The target is a toxin from an unclassified Nitrospirota bacterium.

Target sequence: MRLATKEEIENFLHEFRRYWDGNIVPRRDARNENTLTELGLTIRQRAEEVRQLKYKDYSEGPFVDYGSENEEWWEFGKMVNNQEVYIKIKVYTSDSGARKGKCMSFHFPDEDKPIRYPYKTRRG

Starting binder: NEFLRMVREKAEGMNEHEMDAFFRMLEAMAKEMMKGMSGEEQKEIKAMMKRVREIMHEIVDKRRRQ

Computed backbone of the complex, before any changes:
């Protein structure tokens, strides 16, 4: 298992916040939409939750993005309104050469895949 | 093709971490193989890796876990 360092995570989150427009990519299912509704969040509030990610929210990654050459995606989790949310994001270079952030997931985790937090401890 | 069939069979039995490590290994092997090859020969290796990428993308999409 590849474990990103604190510095790598913080650099990634800085880049993500710089280039992300706040939108979440549609899924084939309605998981992102359903989670937004159940949490009672506006789209703006959801985006703020994602922009507030910290290194301790890091779970796993980066992973190779097989659908996009030279791109990698990252997994995070955090508590939002007392419910755990799975967040999957990346930073990539568009066809025009511009750097962009993308959020592919903002939804409740699968019951059989608990989110791991390598940098969280009982004290912190 | 037999290589691509093997890749699919192995990847279908792998979790997310195993697939990532497997792909990175295949990518490194392809880069090493292309050293000393002609541009035409490199095209074949690159086309093969594009197919590998497509296969792994399909597997991840089918899982649609998170």
């Amino acid at each position: 298992m590849r474990l990103a360092t604190k510095e790598e995570i913080e650099n990634f989150l800085h880049e993500f916040r710089r280039y992300w427009d706040g939108n979440i990519v549609p899924r084939r299912d309605a998981r992102n939409e359903n989670t937004l509704t159940e949490l009672g969040l506006t789209i703006r509030q959801r985006a703020e939750e994602v922009r507030q990610l910290k290194y301790k929210d890091y779970s796993e990654g980066p992973f190779v993005d097989y659908g996009s050459e030279n791109e990698e995606w990252w997994e995070f989790g955090k508590m939002v309104n007392n419910q755990e949310v799975y967040i999957k994001i990346k930073v990539y270079t568009s066809d025009s050469g511009a750097r962009k952030g993308k959020c592919m997931s903002f939804h409740f985790p699968d019951e059989d895949k608990p989110i791991r937090y390598p940098y969280k401890t009982r004290r912190g | 093709n037999e290589f691509l069939r093997m890749v699919r069979e192995k990847a279908e039995g792998m979790n997310e971490h195993e697939m990532d490590a497997f792909f990175r290994m295949l990518e490194a092997m392809a880069k090493e193989m292309m050293k000393g090859m002609s541009g035409e020969e490199q095209k074949e290796i690159k086309a093969m890796m594009k197919r590998v990428r497509e296969i792994m993308h399909e597997i991840v999409d089918k899982r649609r876990r998170q």

Every structure and every change in binding described here is a computed prediction, not a measurement.

The first design changes binder Glu16 to Arg, His17 to Tyr and Gln66 to Leu. Glu16 pairs with target Lys113 but sits near the like-charged Glu75, His17 touches target Met1, Glu60 and Phe63, and Gln66 rests against target Tyr86, His107 and Asp110. The result is a better predicted binder and becomes the baseline. Arg16 lies on target Phe63 and hydrogen-bonds to the Val64 backbone, Tyr17 preserves a hydrogen bond to target Glu60, and Leu66 meets target Lys113. Relief of charge repulsion plausibly helps, though no single substitution can be credited.

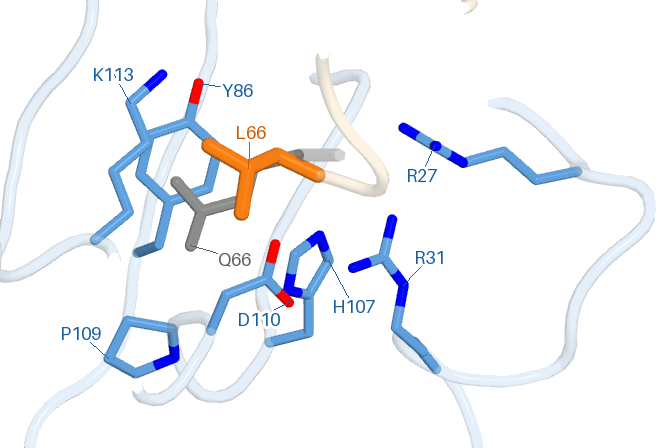
Gln66 to Leu, with the old side chain gray, the new one orange, and target residues including Tyr86, Asp110 and Lys113 blue. Throughout, dashed lines are the polar contacts of just the one model drawn; the discussion ignores those that don't recur across predictions.

Next, binder Asp20 to Glu lengthens a residue that touches target Phe63 and hydrogen-bonds with Val64 and Tyr66. Predicted binding is about the same, so the baseline stands. Glutamate keeps most of these contacts while binder Arg16 turns toward target Glu60 and Glu75, suggesting there is room for an extra methylene.

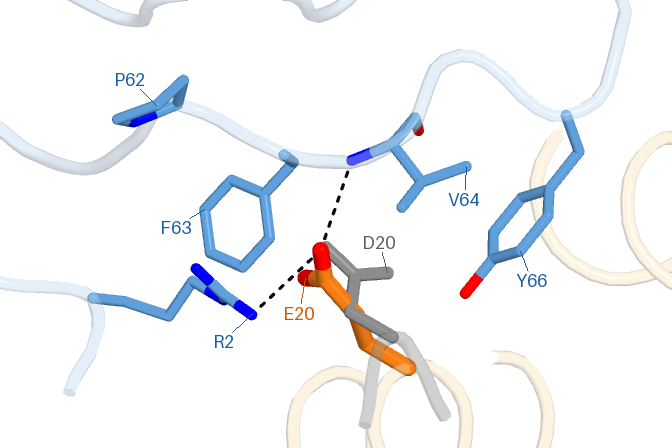
Asp20 to Glu beside target Phe63, Val64 and Tyr66.

Binder Phe23 to Leu removes a ring lying against target Val64 and Tyr66. This is a poorer predicted binder, and Phe23 stays. Leucine reaches only target Tyr66, which loses its backbone hydrogen bonds with binder Met19 and Asp20. The larger ring probably helps seat the helix on this target loop.

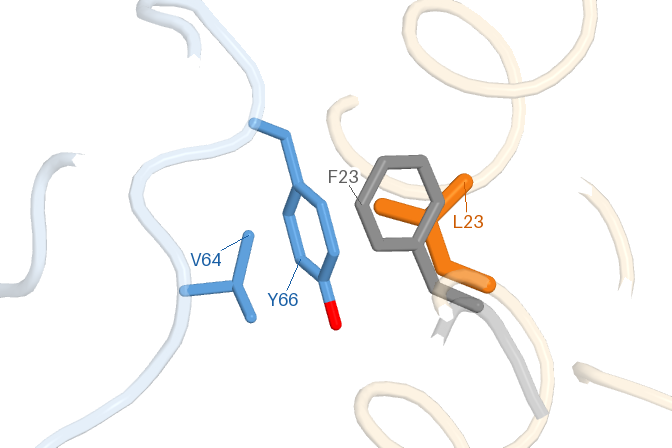
Phe23 to Leu with target Val64 and Tyr66.

Another design combines binder Arg16 to Leu, Tyr17 to Phe and Arg64 to Asp. Arg16 and Tyr17 both touch target Phe63 and hydrogen-bond to target Val64 and Glu60, respectively, while Arg64 has no steady partner. It is a far poorer predicted binder and is dropped. It cannot be placed reliably on the target, perhaps because neither leucine nor phenylalanine can form those side-chain hydrogen bonds, although the charge reversal may also matter.

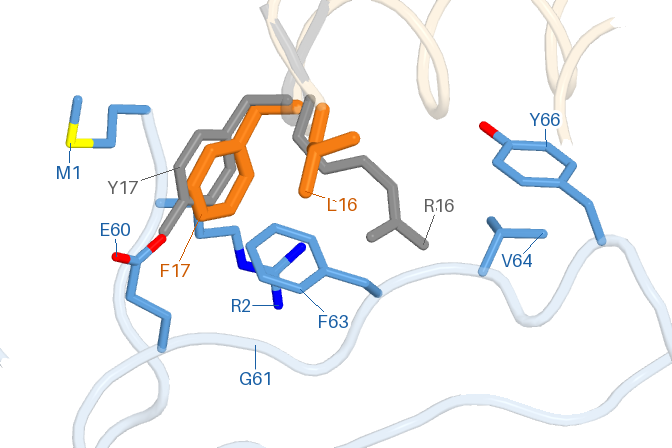
Arg16 to Leu and Tyr17 to Phe, overlaid on the baseline pose near target Glu60, Phe63 and Val64.

Binder Met19 to Glu alters a residue that shares a backbone hydrogen bond with target Tyr66. The variant is a poorer predicted binder, so methionine remains. Glu19 only grazes that tyrosine, and binder Asp20 also loses its backbone hydrogen bond to it. A carboxylate, which is costly to strip of water, may sit poorly beside the aromatic ring.

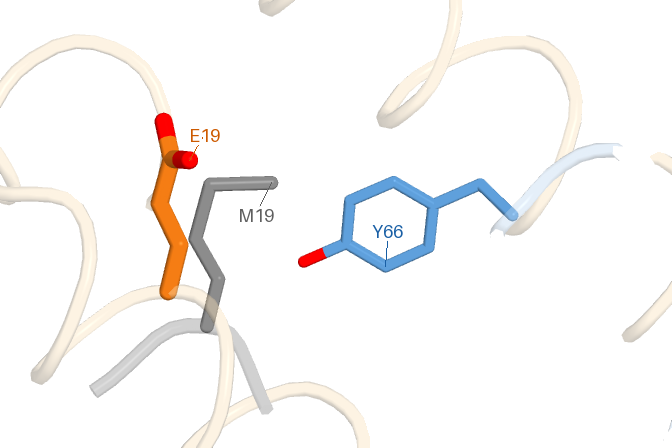
Met19 to Glu next to target Tyr66.

At the binder's C-terminus, Leu66 to His replaces a side chain resting on target Lys113. Predicted binding is essentially unchanged, and leucine is retained. Histidine merely brushes target Arg31, so the lysine contact seems to be worth little.

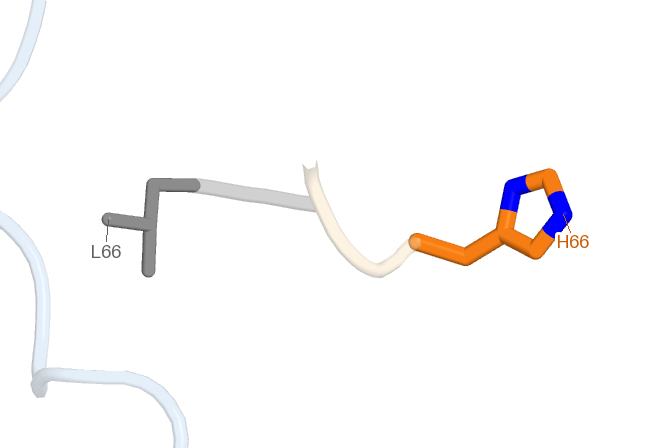
Leu66 to His, with the baseline overlaid on the new pose and no target residue close enough to draw.

Binder Met56 to Tyr, His57 to Thr and Arg65 to Asp come together. Met56 and His57 flank target Tyr66, His57 also meets target Gly67, and Arg65 skims target Arg31, His107 and Asp110. The combination is a much poorer predicted binder and is set aside. No dependable binding arrangement emerges. A bulkier residue and a shorter, branched one could distort the seat for target Tyr66, but their effects cannot be separated from the tail's altered charge.

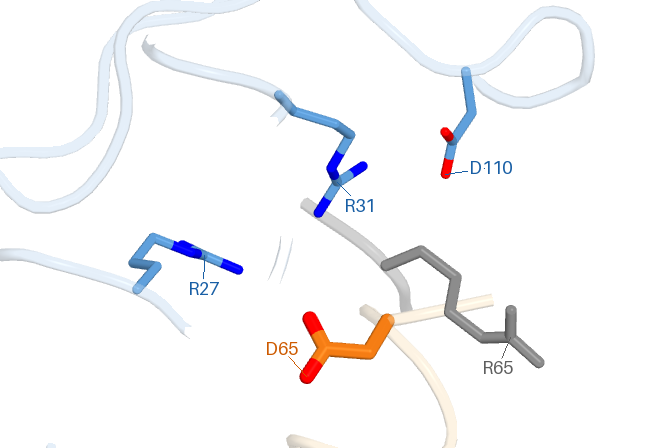
Arg65 to Asp, superimposed on the baseline pose near target Arg27, Arg31 and Asp110.

Binder Arg16 to Tyr changes only the residue that lies on target Phe63 and bonds to the Val64 backbone. This design is a far poorer predicted binder, and arginine stays. Its position on the target is uncertain. A rigid, neutral ring probably cannot follow the path of a flexible arginine.

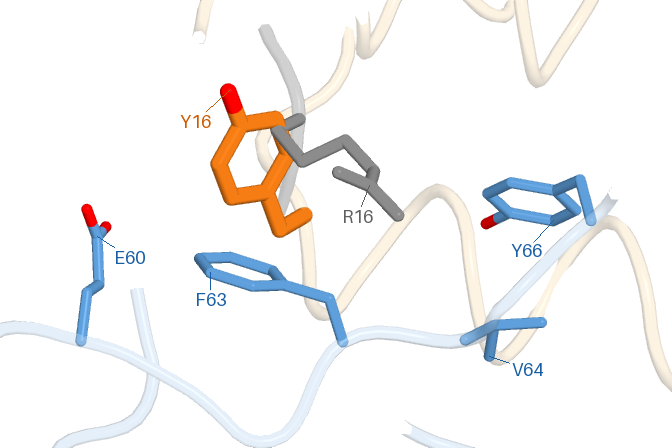
Arg16 to Tyr among target Glu60, Phe63, Val64 and Tyr66.

With binder Asp20 to Tyr, the residue being replaced nestles against target Phe63, Val64 and Tyr66. What results is a much poorer predicted binder, leaving the baseline as it was. The complex has no well-defined geometry. Since glutamate is tolerated here, the likely problem is the ring's bulk, the missing carboxylate, or both.

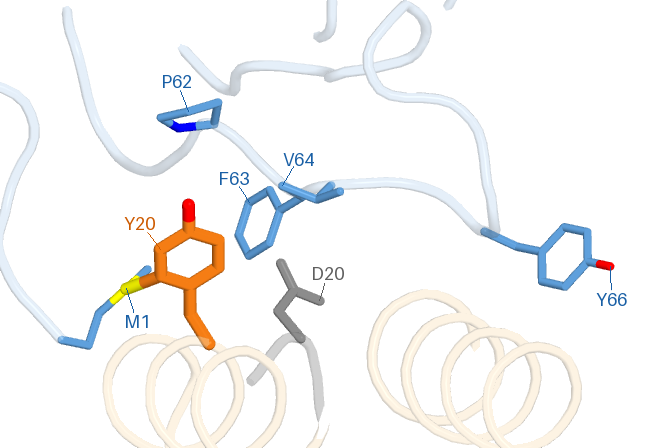
Asp20 to Tyr facing target Phe63, Val64 and Tyr66.

The next design takes binder Arg16 to Met, Arg64 to Gln and Arg65 to Leu. Of these, only Arg16 has firm contacts, with target Phe63 and Val64. It is a poorer predicted binder and is not kept. Met16 touches target Phe63 and Trp73 without arginine's hydrogen bond, Gln64 makes only glancing contact, and Leu65 reaches target Lys88 and Lys113. Methionine may supply arginine's length without its polar interactions, though the tail substitutions could share responsibility.

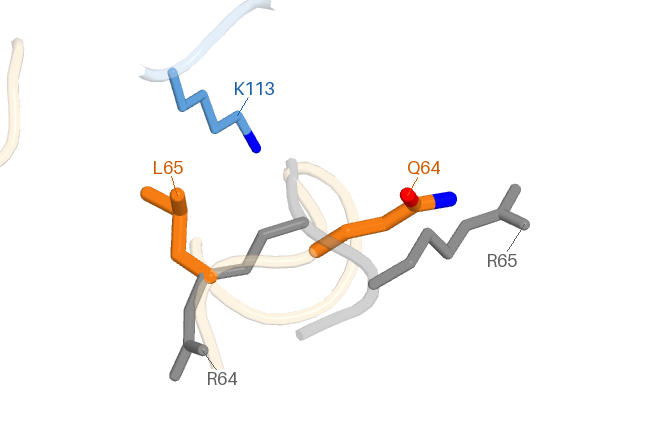
Arg64 to Gln and Arg65 to Leu near target Lys113, with the baseline overlaid on the new pose.

Binder Ile45 to Leu falls in the third helix, at a site with no lasting target contact. The design is an equivalent predicted binder, and isoleucine remains. Leucine also stays clear of the target, as one would expect for a conservative swap outside the interface.

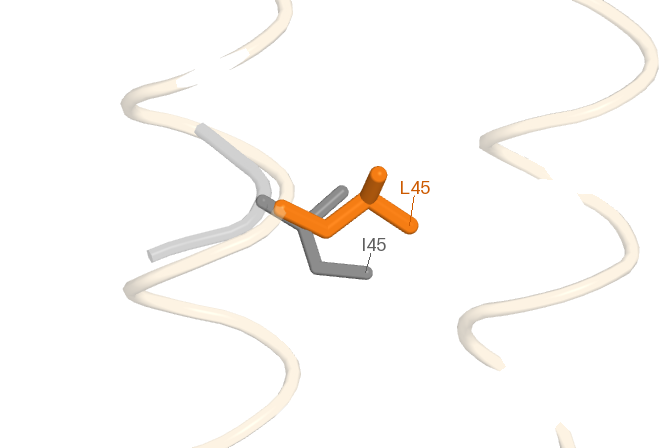
Ile45 to Leu, with no target residue near enough to show.

Binder Met56 to Leu changes one of the side chains pressed against target Tyr66. This is neither a better nor a poorer predicted binder, so the baseline holds. Leucine keeps the contact, and binder Met19 now also leans on the tyrosine. Either medium-sized hydrophobic residue appears adequate.

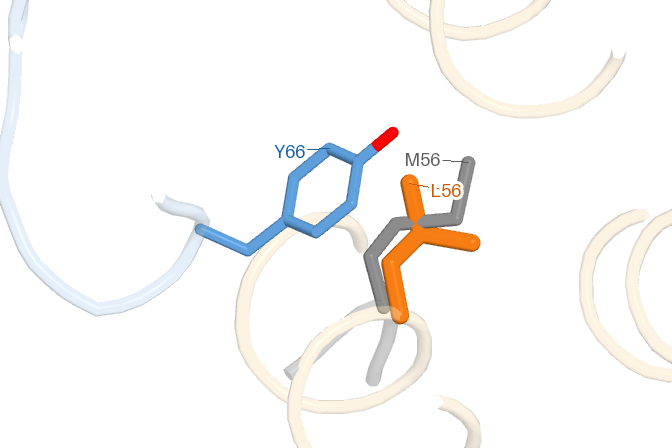
Met56 to Leu against target Tyr66.

Binder Arg16 to Ser shortens the side chain that reaches target Phe63 and the Val64 backbone. The variant is a far poorer predicted binder and is discarded. It finds no convincing placement, presumably because serine, although able to hydrogen-bond, lacks the reach to cover the ring or meet that backbone.

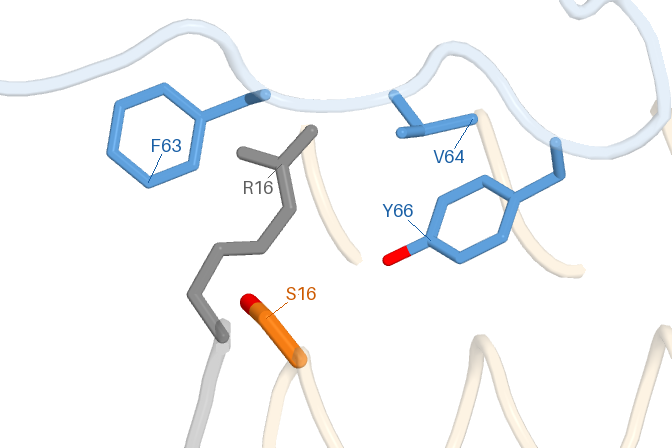
Arg16 to Ser with target Phe63, Val64 and Tyr66.

In binder His57 to Lys, the original ring lies against target Tyr66 and Gly67. This design is a better predicted binder, and Lys57 joins the baseline. Lysine touches the same residues, so the contacts do not explain the gain. Its positive charge may suit a loop that carries target Glu69 and Glu72.

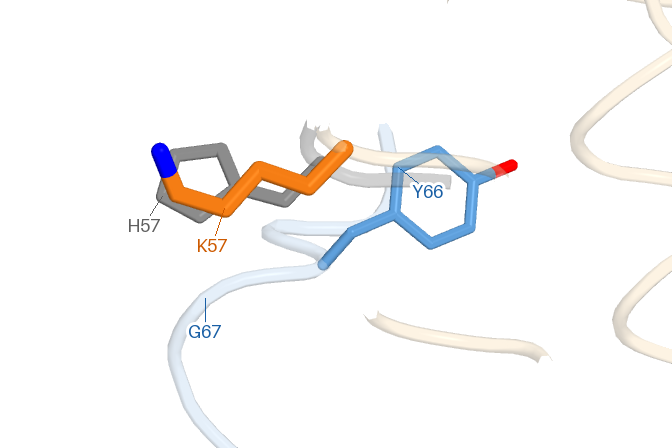
His57 to Lys beside target Tyr66 and Gly67.

Binder Phe23 to Tyr adds a hydroxyl to the ring that sits on target Val64 and Tyr66. The outcome is a better predicted binder, which becomes the baseline. Tyr23 keeps those contacts while the pose shifts. Binder Arg16 trades its hydrogen bond to target Val64 for salt bridges with Glu60 and Glu75, and binder Met19 settles against target Tyr66, while binder Asp20 gives up some contact. The benefit may come from this reseating, since the hydroxyl has no evident partner.

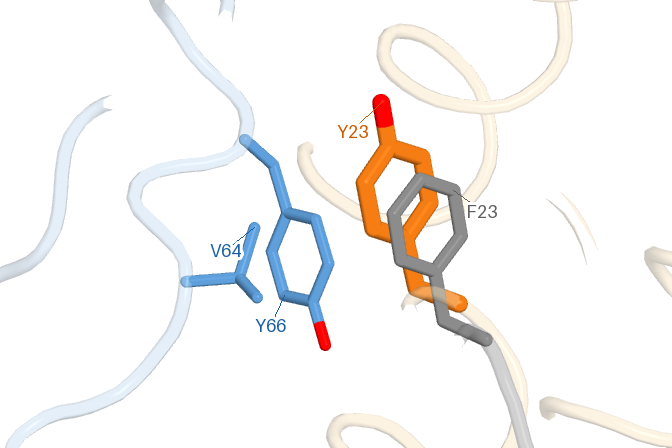
Phe23 to Tyr against target Val64 and Tyr66.

Binder Leu66 to Val trims the terminal residue, which has no stable target contact in this baseline. Predicted binding stays about level, and leucine is kept. Valine finds no partner either, consistent with a loose tail.

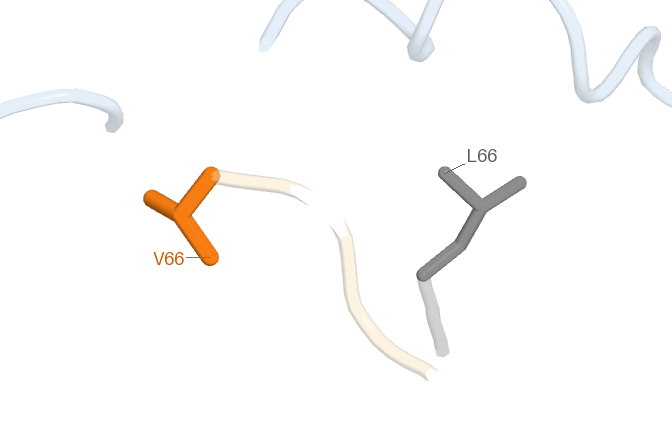
Leu66 to Val, with the baseline superimposed on the new pose and no target residue within drawing range.

A further design joins binder Tyr17 to Arg, Lys57 to Ala and Leu66 to Gln. Tyr17 lies on target Met1 and Phe63 and hydrogen-bonds to Glu60 and Arg116, Lys57 covers target Tyr66 and Gly67, and Leu66 is free. This is a much poorer predicted binder and is not adopted. Arg17 retains only target Met1, Ala57 loses target Gly67, and binder Arg16 loses its salt bridges. Gln66 gains contacts around target Tyr86 and Asp110, but these apparently cannot offset the combined losses along the helices.

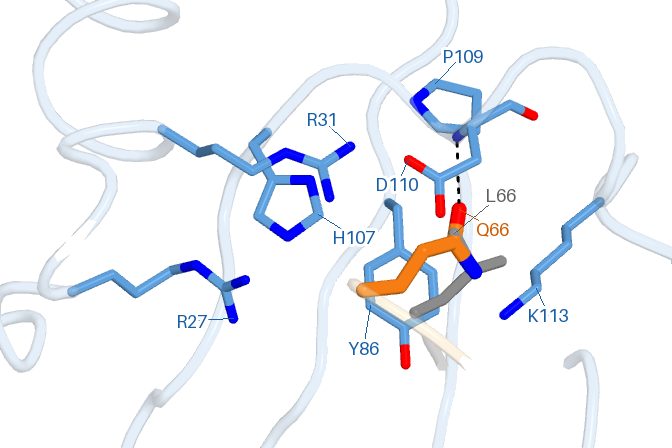
Leu66 to Gln near target Tyr86, His107, Asp110 and Lys113.

The best design overall carries Glu16 to Arg, His17 to Tyr, Phe23 to Tyr, His57 to Lys and Gln66 to Leu, and is a far better predicted binder than the start.

Its sequence: NEFLRMVREKAEGMNRYEMDAFYRMLEAMAKEMMKGMSGEEQKEIKAMMKRVREIMKEIVDKRRRL

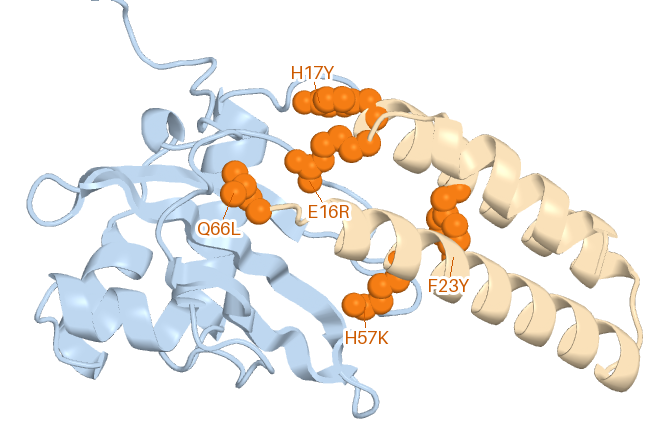
The whole final complex, with the target pale blue, the binder pale orange and side chains that differ from the start as orange spheres.

The predictions favor a binder whose second and third helices clasp the target loop from Glu60 to Gly67, especially Phe63, Val64 and Tyr66. On the binder, position 16 does best with a long, positively charged arginine that reaches target Glu60 and Glu75, and position 17 with a tyrosine that both packs and hydrogen-bonds, though it is never varied alone. Position 20 suits either acidic residue, and position 23 an aromatic ring, preferably tyrosine. Around target Tyr66, the preferred binder residues are methionine at 19, methionine or leucine at 56, and lysine at 57.

The predictions disfavor serine or tyrosine at binder position 16, glutamate at 19, a bulky ring at 20 and leucine at 23. The binder's terminal residue seems to matter little, so contacts there look like a poor trade for those on the target loop.